The target was an archaeal DUF1805 domain-containing protein.

Target sequence: MLIEQIPLENGCALGLRFEMQKYPLLVIRAEKGFLMCGYLNVSAAETLGDVAVKVKGVQSFGDMLKATVVEVTKFARELGVETGMTGREALEKMF

Starting antibody Fv, numbered sequentially along each chain: VH: DVQLQESGPGLVKPSQSLSLTCTVTGYSHNRDYYINWIRQFPGNELEWMGYINSGGNTKYNPSLKSRISITRDTSKNQFFLQLNPVTTEDTATYYCAREDFTTGLFEYWGQGTLVTVSA VL: DIKMTQSPSLMSASPGEKVTMTCSASSSVSTVYWYQQKPRSSPKPWIYLTKKLASGVPARFSGSGSGTSYSLTISSMEAEDAATYYCQQDRYFPYTFGAGTKLEIK

Structure prediction before any mutation:
């Protein structure tokens, strides 16, 4: 398991990497919400009222920041997060 | 602290394969990295060719997709560019550059190696 | 592919003059990067995330812009600033560079 501070423009995010069998479970949490990898379920985050954003096809924190946002919860949209943004752009709106 | 150096043949014949090595030395943290290959044509135009990251994942410029391969040997901190086949239009200075994953900046560049493709 | 258009392609400035060069993207990008290159040398990181100075870059340099329009400014030209400056975007693959602005000292 790896926990890493990720300094961004608007704040410092916290990255969590947990090795599954073949691919890592990846999360990057900002102050107001988080970016999730393909292992996690956006519908669950939506039901819980989370500010959450999903990217796919990622195997590192750097991949997460470069990847295109494919799903966004209602509360993430209220912060101006949209699908088609990069993970970095989405996280920057969550500080 | 981090240094990159490109090496490989300076002359390649058309229709053959171009193979280059990027050797990385100096202090390295246990963090994600992206090693990018960038070339500069005789008219000074820069072209991003692709990268390989700390997990071994690659991304390629679509213009080169069928011809390019980027690989690595983590035990030697070496990264390899292969371009096959080449034409005279692949004549350029080839750079490897290490990208800081938190900013996206190409922070460290090698000195570059000129590759001439000529019969 | 996003086309990055730099203007002017060539300019000259006397010591002490204010210098501004521009970089225009064919579609909106979120940020740009600038690299300085001198003859027979590799590009050097210069400005990142539109306005942040890379390590060792003199404070007379600044960057600004948003969307499709970005600029690099030197508040007071010095002889060592003569170089070619390239802008670059990373919002979309493939990453693309401008053709460069060559800045000469008068």
């Amino acid at each position: 398991m790896l926990i890493e501070q990720i300094p961004l423009e608007n704040g410092c995010a916290l990255g969590l990497r947990f090795e599954m069998q073949k691919y890592p479970l990846l999360v990057i949490r900002a102050e107001k919400g988080f970016l999730m990898c393909g292992y996690l379920n956006v519908s669950a985050a939506e039901t819980l009222g989370d500010v959450a954003v999903k990217v796919k096809g990622v195997q590192s924190f750097g991949d997460m920041l470069k990847a295109t946002v494919v799903e966004v919860t209602k509360f993430a949209r209220e912060l101006g997060v949209e699908t088609g943004m990069t993970g970095r752009e989405a996280l920057e709106k969550m500080f | 602290d981090v240094q990159l150096q490109e090496s490989g043949p300076g002359l390649v014949k058309p229709s053959q394969s171009l193979s280059l090595t990027c050797t990385v030395t100096g202090y390295s943290h246990n963090r994600d990295y992206y090693i990018n290959w960038i070339r500069q044509f005789p008219g000074n135009e820069l072209e991003w060719m692709g990268y390989i990251n700390s997990g071994g994942n690659t991304k390629y410029n679509p213009s080169l997709k069928s011809r390019i391969s980027i690989t690595r040997d983590t035990s030697k901190n070496q990264f390899f560019l292969q371009l096959n086949p080449v034409t005279t239009e692949d004549t350029a200075t080839y750079y490897c550059a290490r990208e800081d994953f938190t900013t996206g900046l190409f922070e460290y560049w090698g000195q570059g190696t000129l590759v001439t493709v000529s019969a | 592919d996003i086309k990055m258009t730099q203007s002017p392609s060539l300019m000259s400035a006397s010591p002490g003059e204010k210098v501004t060069m521009t970089c225009s993207a064919s579609s909106s990008v979120s940020t740009v990067y600038w690299y300085q290159q001198k003859p027979r040398s590799s590009p050097k990181p210069w400005i990142y995330l539109t306005k942040k100075l890379a390590s060792g870059v003199p404070a007379r340099f600044s960057g600004s812009g948003s969307g499709t329009s970005y600029s690099l400014t030197i508040s007071s030209m010095e002889a060592e600033d003569a170089a070619t400056y390239y802008c670059q975007q990373d919002r979309y693959f493939p990453y693309t560079f401008g053709a460069g602005t060559k800045l000469e000292i008068k």

All structures were computed, and whether a mutation strengthened, weakened or preserved binding was predicted rather than measured.

The prediction was that H:F101I with L:R91L greatly weakened binding (H: and L: mark the heavy and light chains, and target residues have no prefix). In the starting design, H:F101 of CDR-H3 lay against E4, F61 and G62, while L:R91 of CDR-L3 formed a salt bridge with E89. The mutant could not be placed reliably on the target. Loss of the ring, the charge or both may have been responsible, and the starting sequence remained the working design.

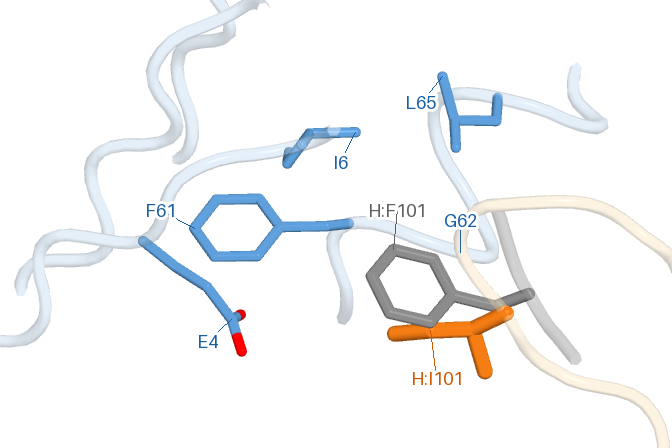
H:F101I is shown with E4, I6, F61, G62 and L65, with the old side chain in gray, the new one in orange and target residues in blue. Each close-up shows one of several predicted models, with close polar atoms joined by dashes; the discussion ignores those that don't recur across predictions.

In the model, L:T31Y left the antibody better at binding the target. The threonine in CDR-L1 had made no consistent contact, whereas tyrosine reached far enough to rest against R88 and hydrogen-bond to E9. L:R91 also gained contact with T86. An aromatic ring with a polar tip seemed well suited to these charged neighbors, and the mutation entered the working design.

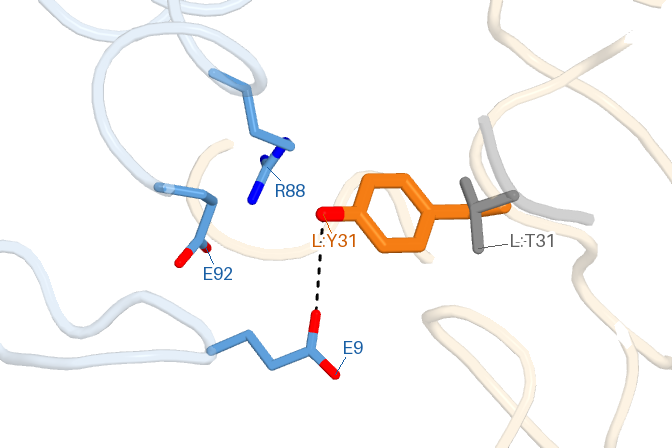
L:T31Y is shown with E9, R88 and E92.

Combining H:R31Q with H:F101I made for a much poorer predicted binder. H:R31 of CDR-H1 had been paired with the carboxylate of E4, and H:F101 had covered F61, G62 and L65. Again no dependable complex emerged, and the pair was discarded. Isoleucine at H:101 was common to both setbacks, which cast suspicion on it, although each mutant had also lost an arginine.

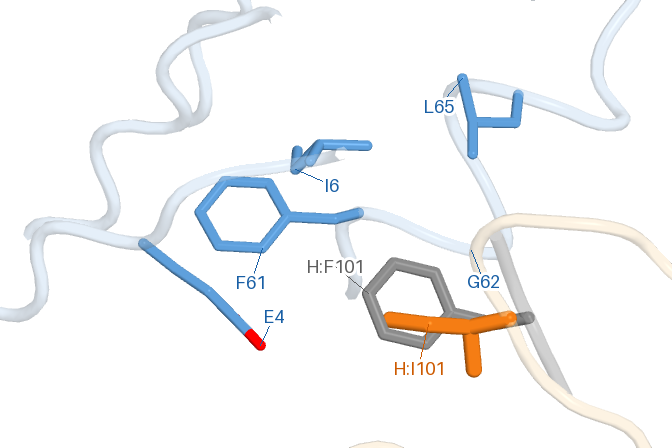
H:F101I is shown among E4, I6, F61, G62 and L65.

The H:D32I and H:G55N mutant performed worse than the working design in the calculations. H:D32 of CDR-H1 had accepted a hydrogen bond from the F61 backbone, while isoleucine could only lean on S60 and F61. The asparagine in CDR-H2 met Q59, which glycine had not steadily touched, and L:R91 lost contact with T86. The added packing may not have repaid the missing hydrogen bond. Neither mutation was kept.

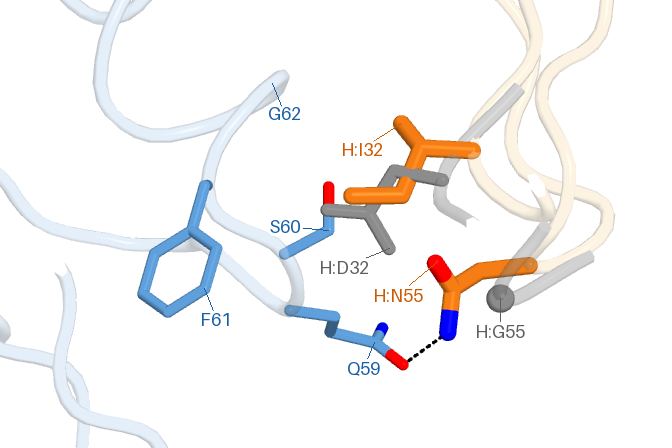
H:D32I and H:G55N are shown with Q59, S60, F61 and G62.

Together, H:F101Y and H:G104E were predicted to strengthen binding. Tyrosine preserved the ring's contacts with F61, G62 and L65 and the backbone hydrogen bond to R88, while adding contact with I6 and a hydrogen bond to E4. Further along CDR-H3, glycine had only grazed R88, but glutamate lay along it and formed a salt bridge. H:Y34 also gained a hydrogen bond to the G62 backbone. Either mutation could have supplied the benefit, and both were carried forward.

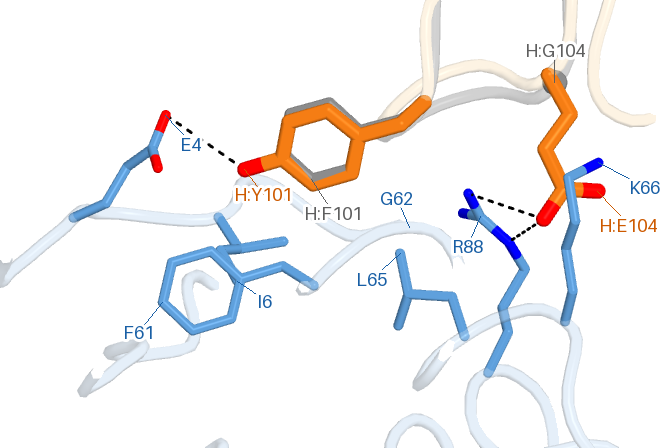
H:F101Y and H:G104E are shown with E4, I6, F61, G62, L65, K66 and R88.

As modelled, H:Y51Q with H:Y101V left the antibody far worse at binding. H:Y51 of CDR-H2 had rested against K66, which glutamine scarcely reached. Valine at H:101 still met F61 and G62 and kept the backbone bond to R88, but gave up E4, I6 and L65. Both smaller side chains thus covered less of the target, a loss that new contact between H:E104 and K66 apparently could not offset. The working design kept both tyrosines.

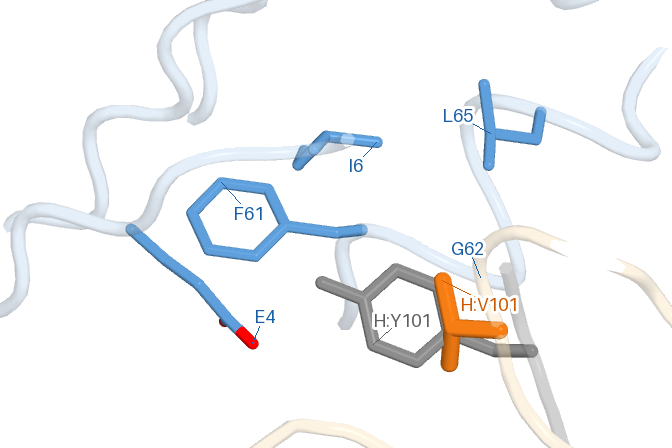
H:Y101V is shown with E4, I6, F61, G62 and L65.

H:Y101W alone made for an essentially unchanged binder in the prediction. Tryptophan covered I6, F61, G62 and L65 as tyrosine had, but the hydrogen bonds to E4 and R88 disappeared, as did that between H:D32 and F61. This suggested that aromatic coverage of the largely nonpolar patch mattered more than those particular bonds. With no clear gain, tyrosine stayed.

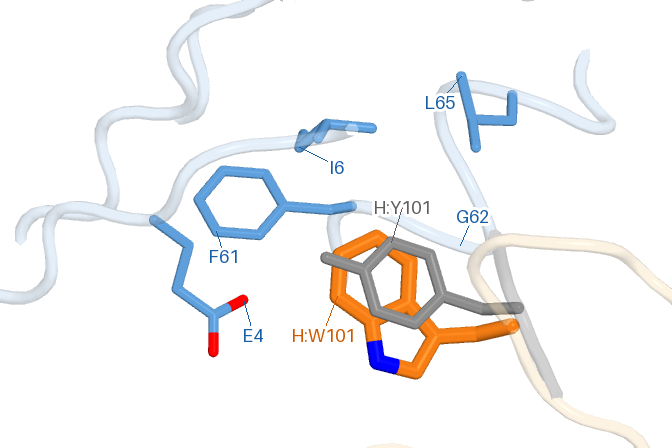
H:Y101W is shown with E4, I6, F61, G62 and L65.

The mutant carrying L:K52N and L:D90N was computed to outperform the working design. The lysine in CDR-L2 had only brushed L8 and E9, whereas asparagine hydrogen-bonded to E9, and L:Y31 gave up its own bond to that residue. L:90 in CDR-L3 had no lasting target contact as either aspartate or asparagine. Since E9 had merely exchanged partners, the contacts did not fully explain the gain. Both mutations joined the working design.

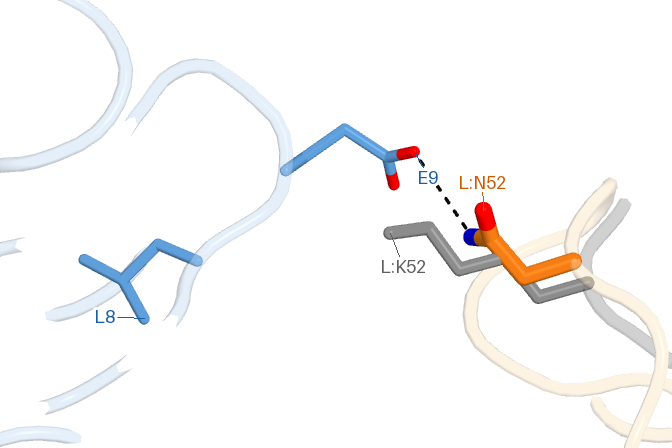
L:K52N is shown with L8 and E9.

The prediction for H:Y34F with H:Y101W was that binding stayed about the same. Phenylalanine in CDR-H1 kept the packing against G62 and K66 but, lacking a hydroxyl, lost the hydrogen bonds to D63 and the G62 backbone. Tryptophan again covered its patch without tyrosine's hydrogen bonds, and H:D32 again released F61. Because H:Y101W had been neutral alone, the hydroxyl of H:Y34 appeared dispensable here. The working design was unchanged.

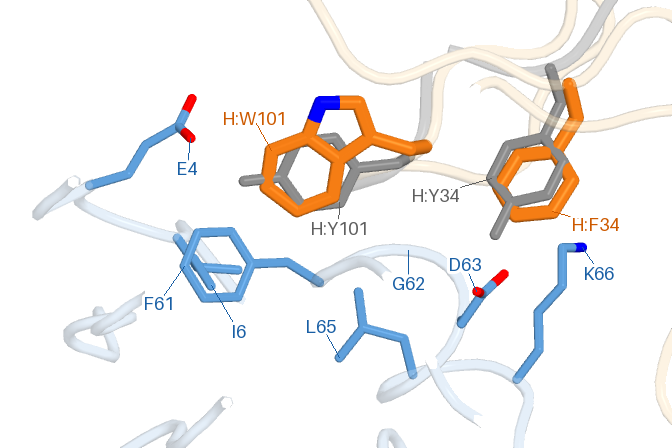
H:Y101W and H:Y34F are shown with E4, I6, F61, G62, D63, L65 and K66.

In the model, H:E104D with L:L49F left the antibody worse at binding. The shorter aspartate formed salt bridges with both K66 and R88 but no longer packed along R88. Phenylalanine in CDR-L2 kept leucine's contact with R88 and also reached E9. Meanwhile L:Y31 shifted from R88 to E9, and L:N52 lost its hydrogen bond there. Disturbed packing around R88 may have outweighed the extra charge pairing, and neither mutation was retained.

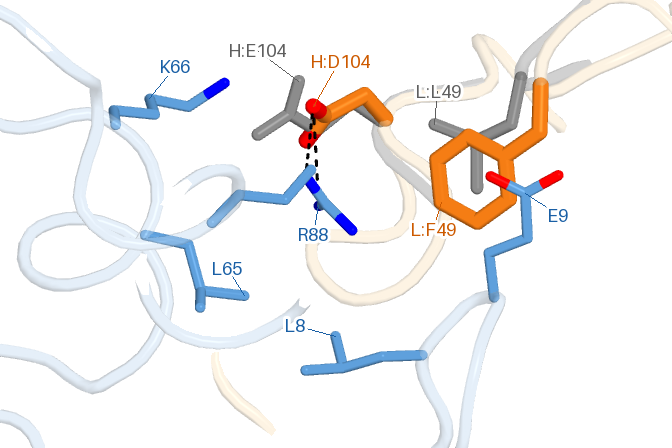
H:E104D and L:L49F are shown with L8, E9, L65, K66 and R88.

Pairing H:Y101D with L:N52Y made for a far weaker predicted binder. Aspartate hydrogen-bonded to S60 and the G62 backbone but abandoned the surface the ring had covered. Tyrosine at L:52 bonded to the L8 backbone in place of E9. Elsewhere, salt bridges appeared from H:D32 to R17 and from H:E104 to K66, while H:D32, H:Y34 and L:R91 lost bonds to the target backbone. A small, charged group was probably a poor match for the nonpolar patch, though L:N52Y may have contributed. Both were set aside.

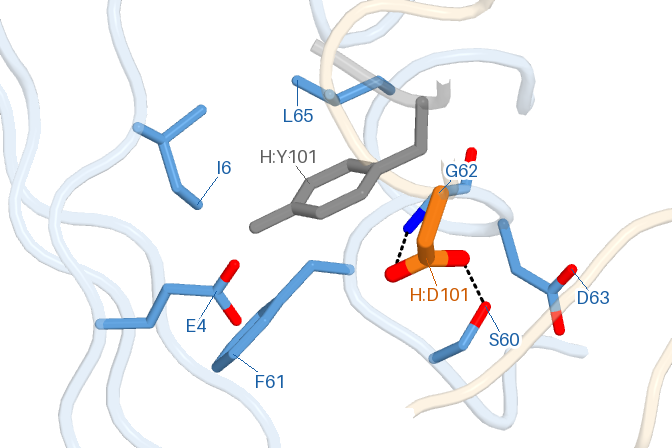
H:Y101D is shown with E4, I6, S60, F61, G62, D63 and L65.

The H:E104Q and L:Y95W mutant performed on a par with the working design in the calculations. Glutamine lost the salt bridge and made only glancing contact with R88 and K66. Tryptophan in CDR-L3 lost tyrosine's hydrogen bond to K66, and the backbone bond from H:Y101 to R88 also went. The contacts did not explain why so little changed, but they cautioned against treating the H:E104 salt bridge as essential. The pair was not adopted.

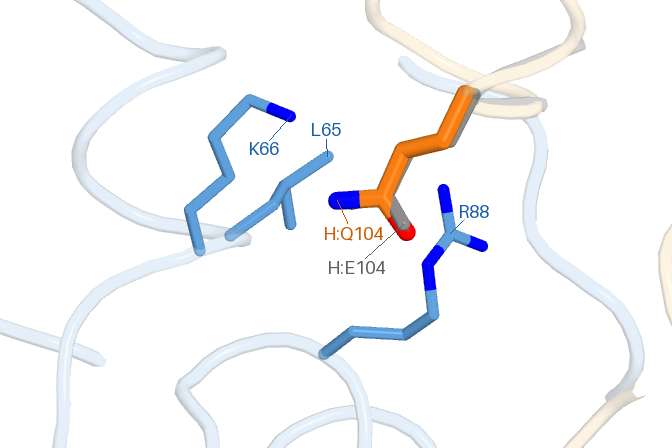
H:E104Q is shown with L65, K66 and R88.

L:R91K was predicted to leave binding much as it was. Arginine had hydrogen-bonded to the G84 backbone, lain against T86 and formed a salt bridge with E89. Lysine made only slight contact with these residues, while H:N57 gained a hydrogen bond to Q59. Positive charge near E89 may have sufficed without the precise geometry of arginine, which nevertheless remained in the working design.

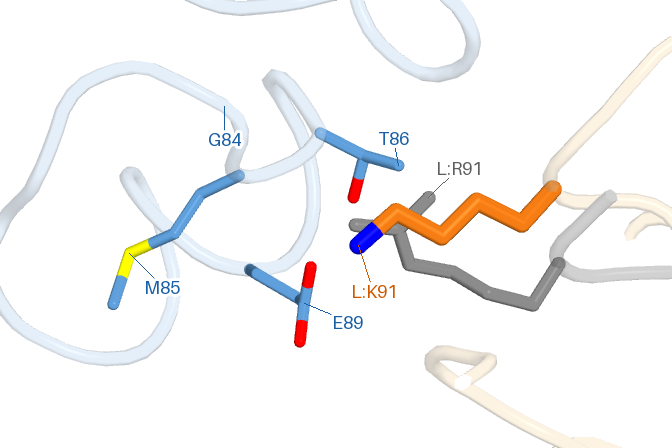
L:R91K is shown with G84, M85, T86 and E89.

As modelled, H:N53L with L:Y31V left the antibody less able to bind. H:N53 of CDR-H2 had hydrogen-bonded to D63, whereas leucine set a nonpolar group against D63 and K66. Valine lost the ring's contact with R88 and only skimmed E9. D63 also lost its bonds to H:Y34, gained one to the H:G55 backbone and lay near the like-charged H:D32, which switched its hydrogen bond from F61 to S60. Poorer surroundings for D63 or reduced packing on R88 could each account for the decline, and both mutations were dropped.

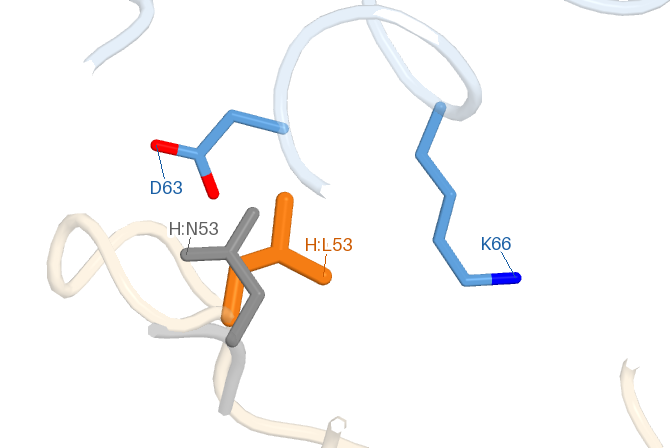
H:N53L is shown with D63 and K66, with the previous binder superimposed on the new pose.

H:Y101I together with H:T102R made for a much worse binder in the prediction. Isoleucine retained only G62 from the tyrosine's broad footprint. The neighboring arginine reproduced threonine's contact with P7 and its backbone bond to R88, though it placed a positive charge near that target arginine. H:Y34 lost its bond to G62, and L:Y31 parted from R88. The result again pointed toward a need for a ring at H:101, and the working design stood.

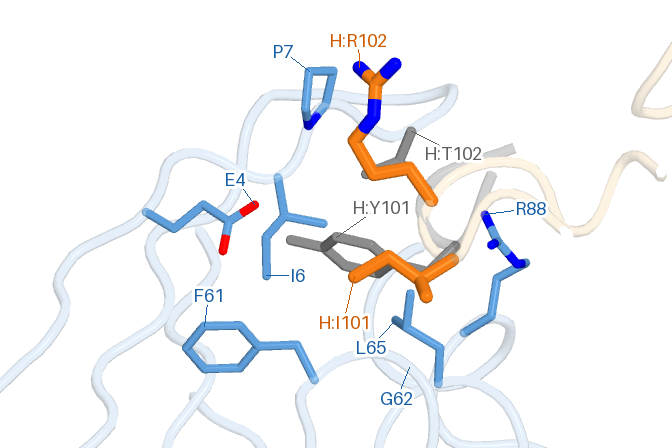
H:Y101I and H:T102R are shown with E4, I6, P7, F61, G62, L65 and R88.

The L:Y31H and L:R91Y mutant was computed to perform worse than the working design. Histidine did not maintain the packing against R88 and only grazed E9. Tyrosine at L:91 still lay against T86 and E89, but replaced the salt bridge with a neutral hydrogen bond and lost the bond to G84. L:S30 also lost its hydrogen bond to E89. Reduced contact with R88, the missing positive charge or both could have been responsible, and neither mutation was kept.

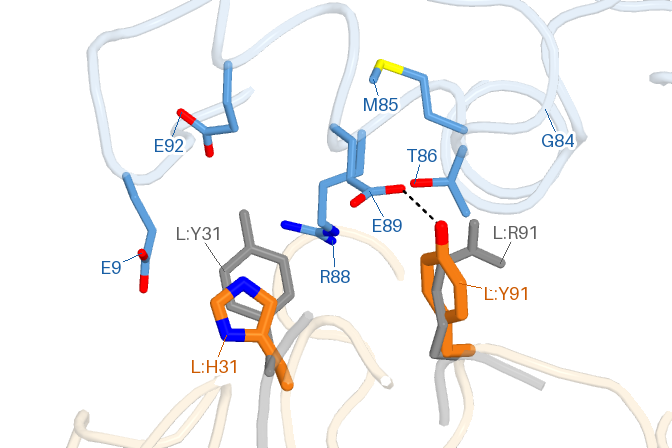
L:R91Y and L:Y31H are shown with E9, G84, M85, T86, R88, E89 and E92.

The best design overall carried H:F101Y, H:G104E, L:T31Y, L:K52N and L:D90N. It was predicted to bind far better than the starting antibody, with a confidently modelled interface.

Final sequence: VH: DVQLQESGPGLVKPSQSLSLTCTVTGYSHNRDYYINWIRQFPGNELEWMGYINSGGNTKYNPSLKSRISITRDTSKNQFFLQLNPVTTEDTATYYCAREDYTTELFEYWGQGTLVTVSA VL: DIKMTQSPSLMSASPGEKVTMTCSASSSVSYVYWYQQKPRSSPKPWIYLTKNLASGVPARFSGSGSGTSYSLTISSMEAEDAATYYCQQNRYFPYTFGAGTKLEIK

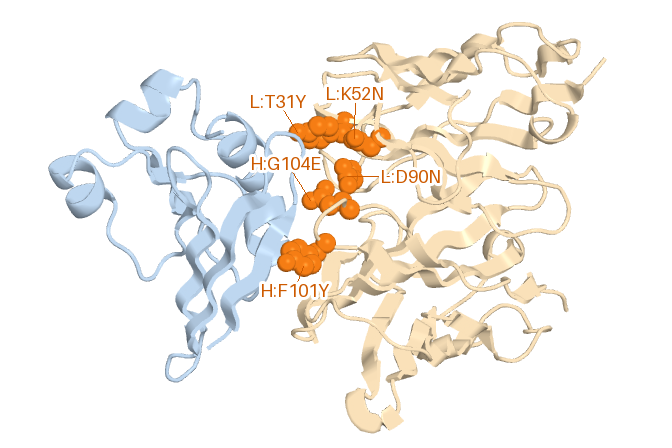
The final complex is shown with the target in pale blue, the binder in pale orange and the side chains that differ from the start as orange spheres.

Above all, the predictions favored an aromatic side chain at H:101, spread over I6, F61, G62 and L65. Phenylalanine supported the starting complex, and tyrosine and tryptophan performed alike. Every mutant with isoleucine, valine or aspartate there fared far worse, although each carried a second mutation. They also favored packing around R88, provided by L:Y31, L:L49 and H:E104. Tyrosine at L:31 was the only improvement demonstrated in isolation, while the charge at H:104 appeared negotiable.

Around these positions, the favored design offered polar partners to polar groups: H:D32 for the F61 backbone, H:N53 for D63, H:E99 for K66, L:N52 for E9 and arginine at L:91 for E89, where lysine served about as well. The rings of H:Y34 and H:Y51 lay against K66, and the former did not seem to need its hydroxyl. The changes to avoid, judging from paired mutations, were removing or shrinking the rings at H:101, H:51 and L:31, placing aliphatic side chains at H:32 or H:53, and removing the positive charge at L:91. Extra salt bridges did not rescue predicted binding in mutants that had lost packing.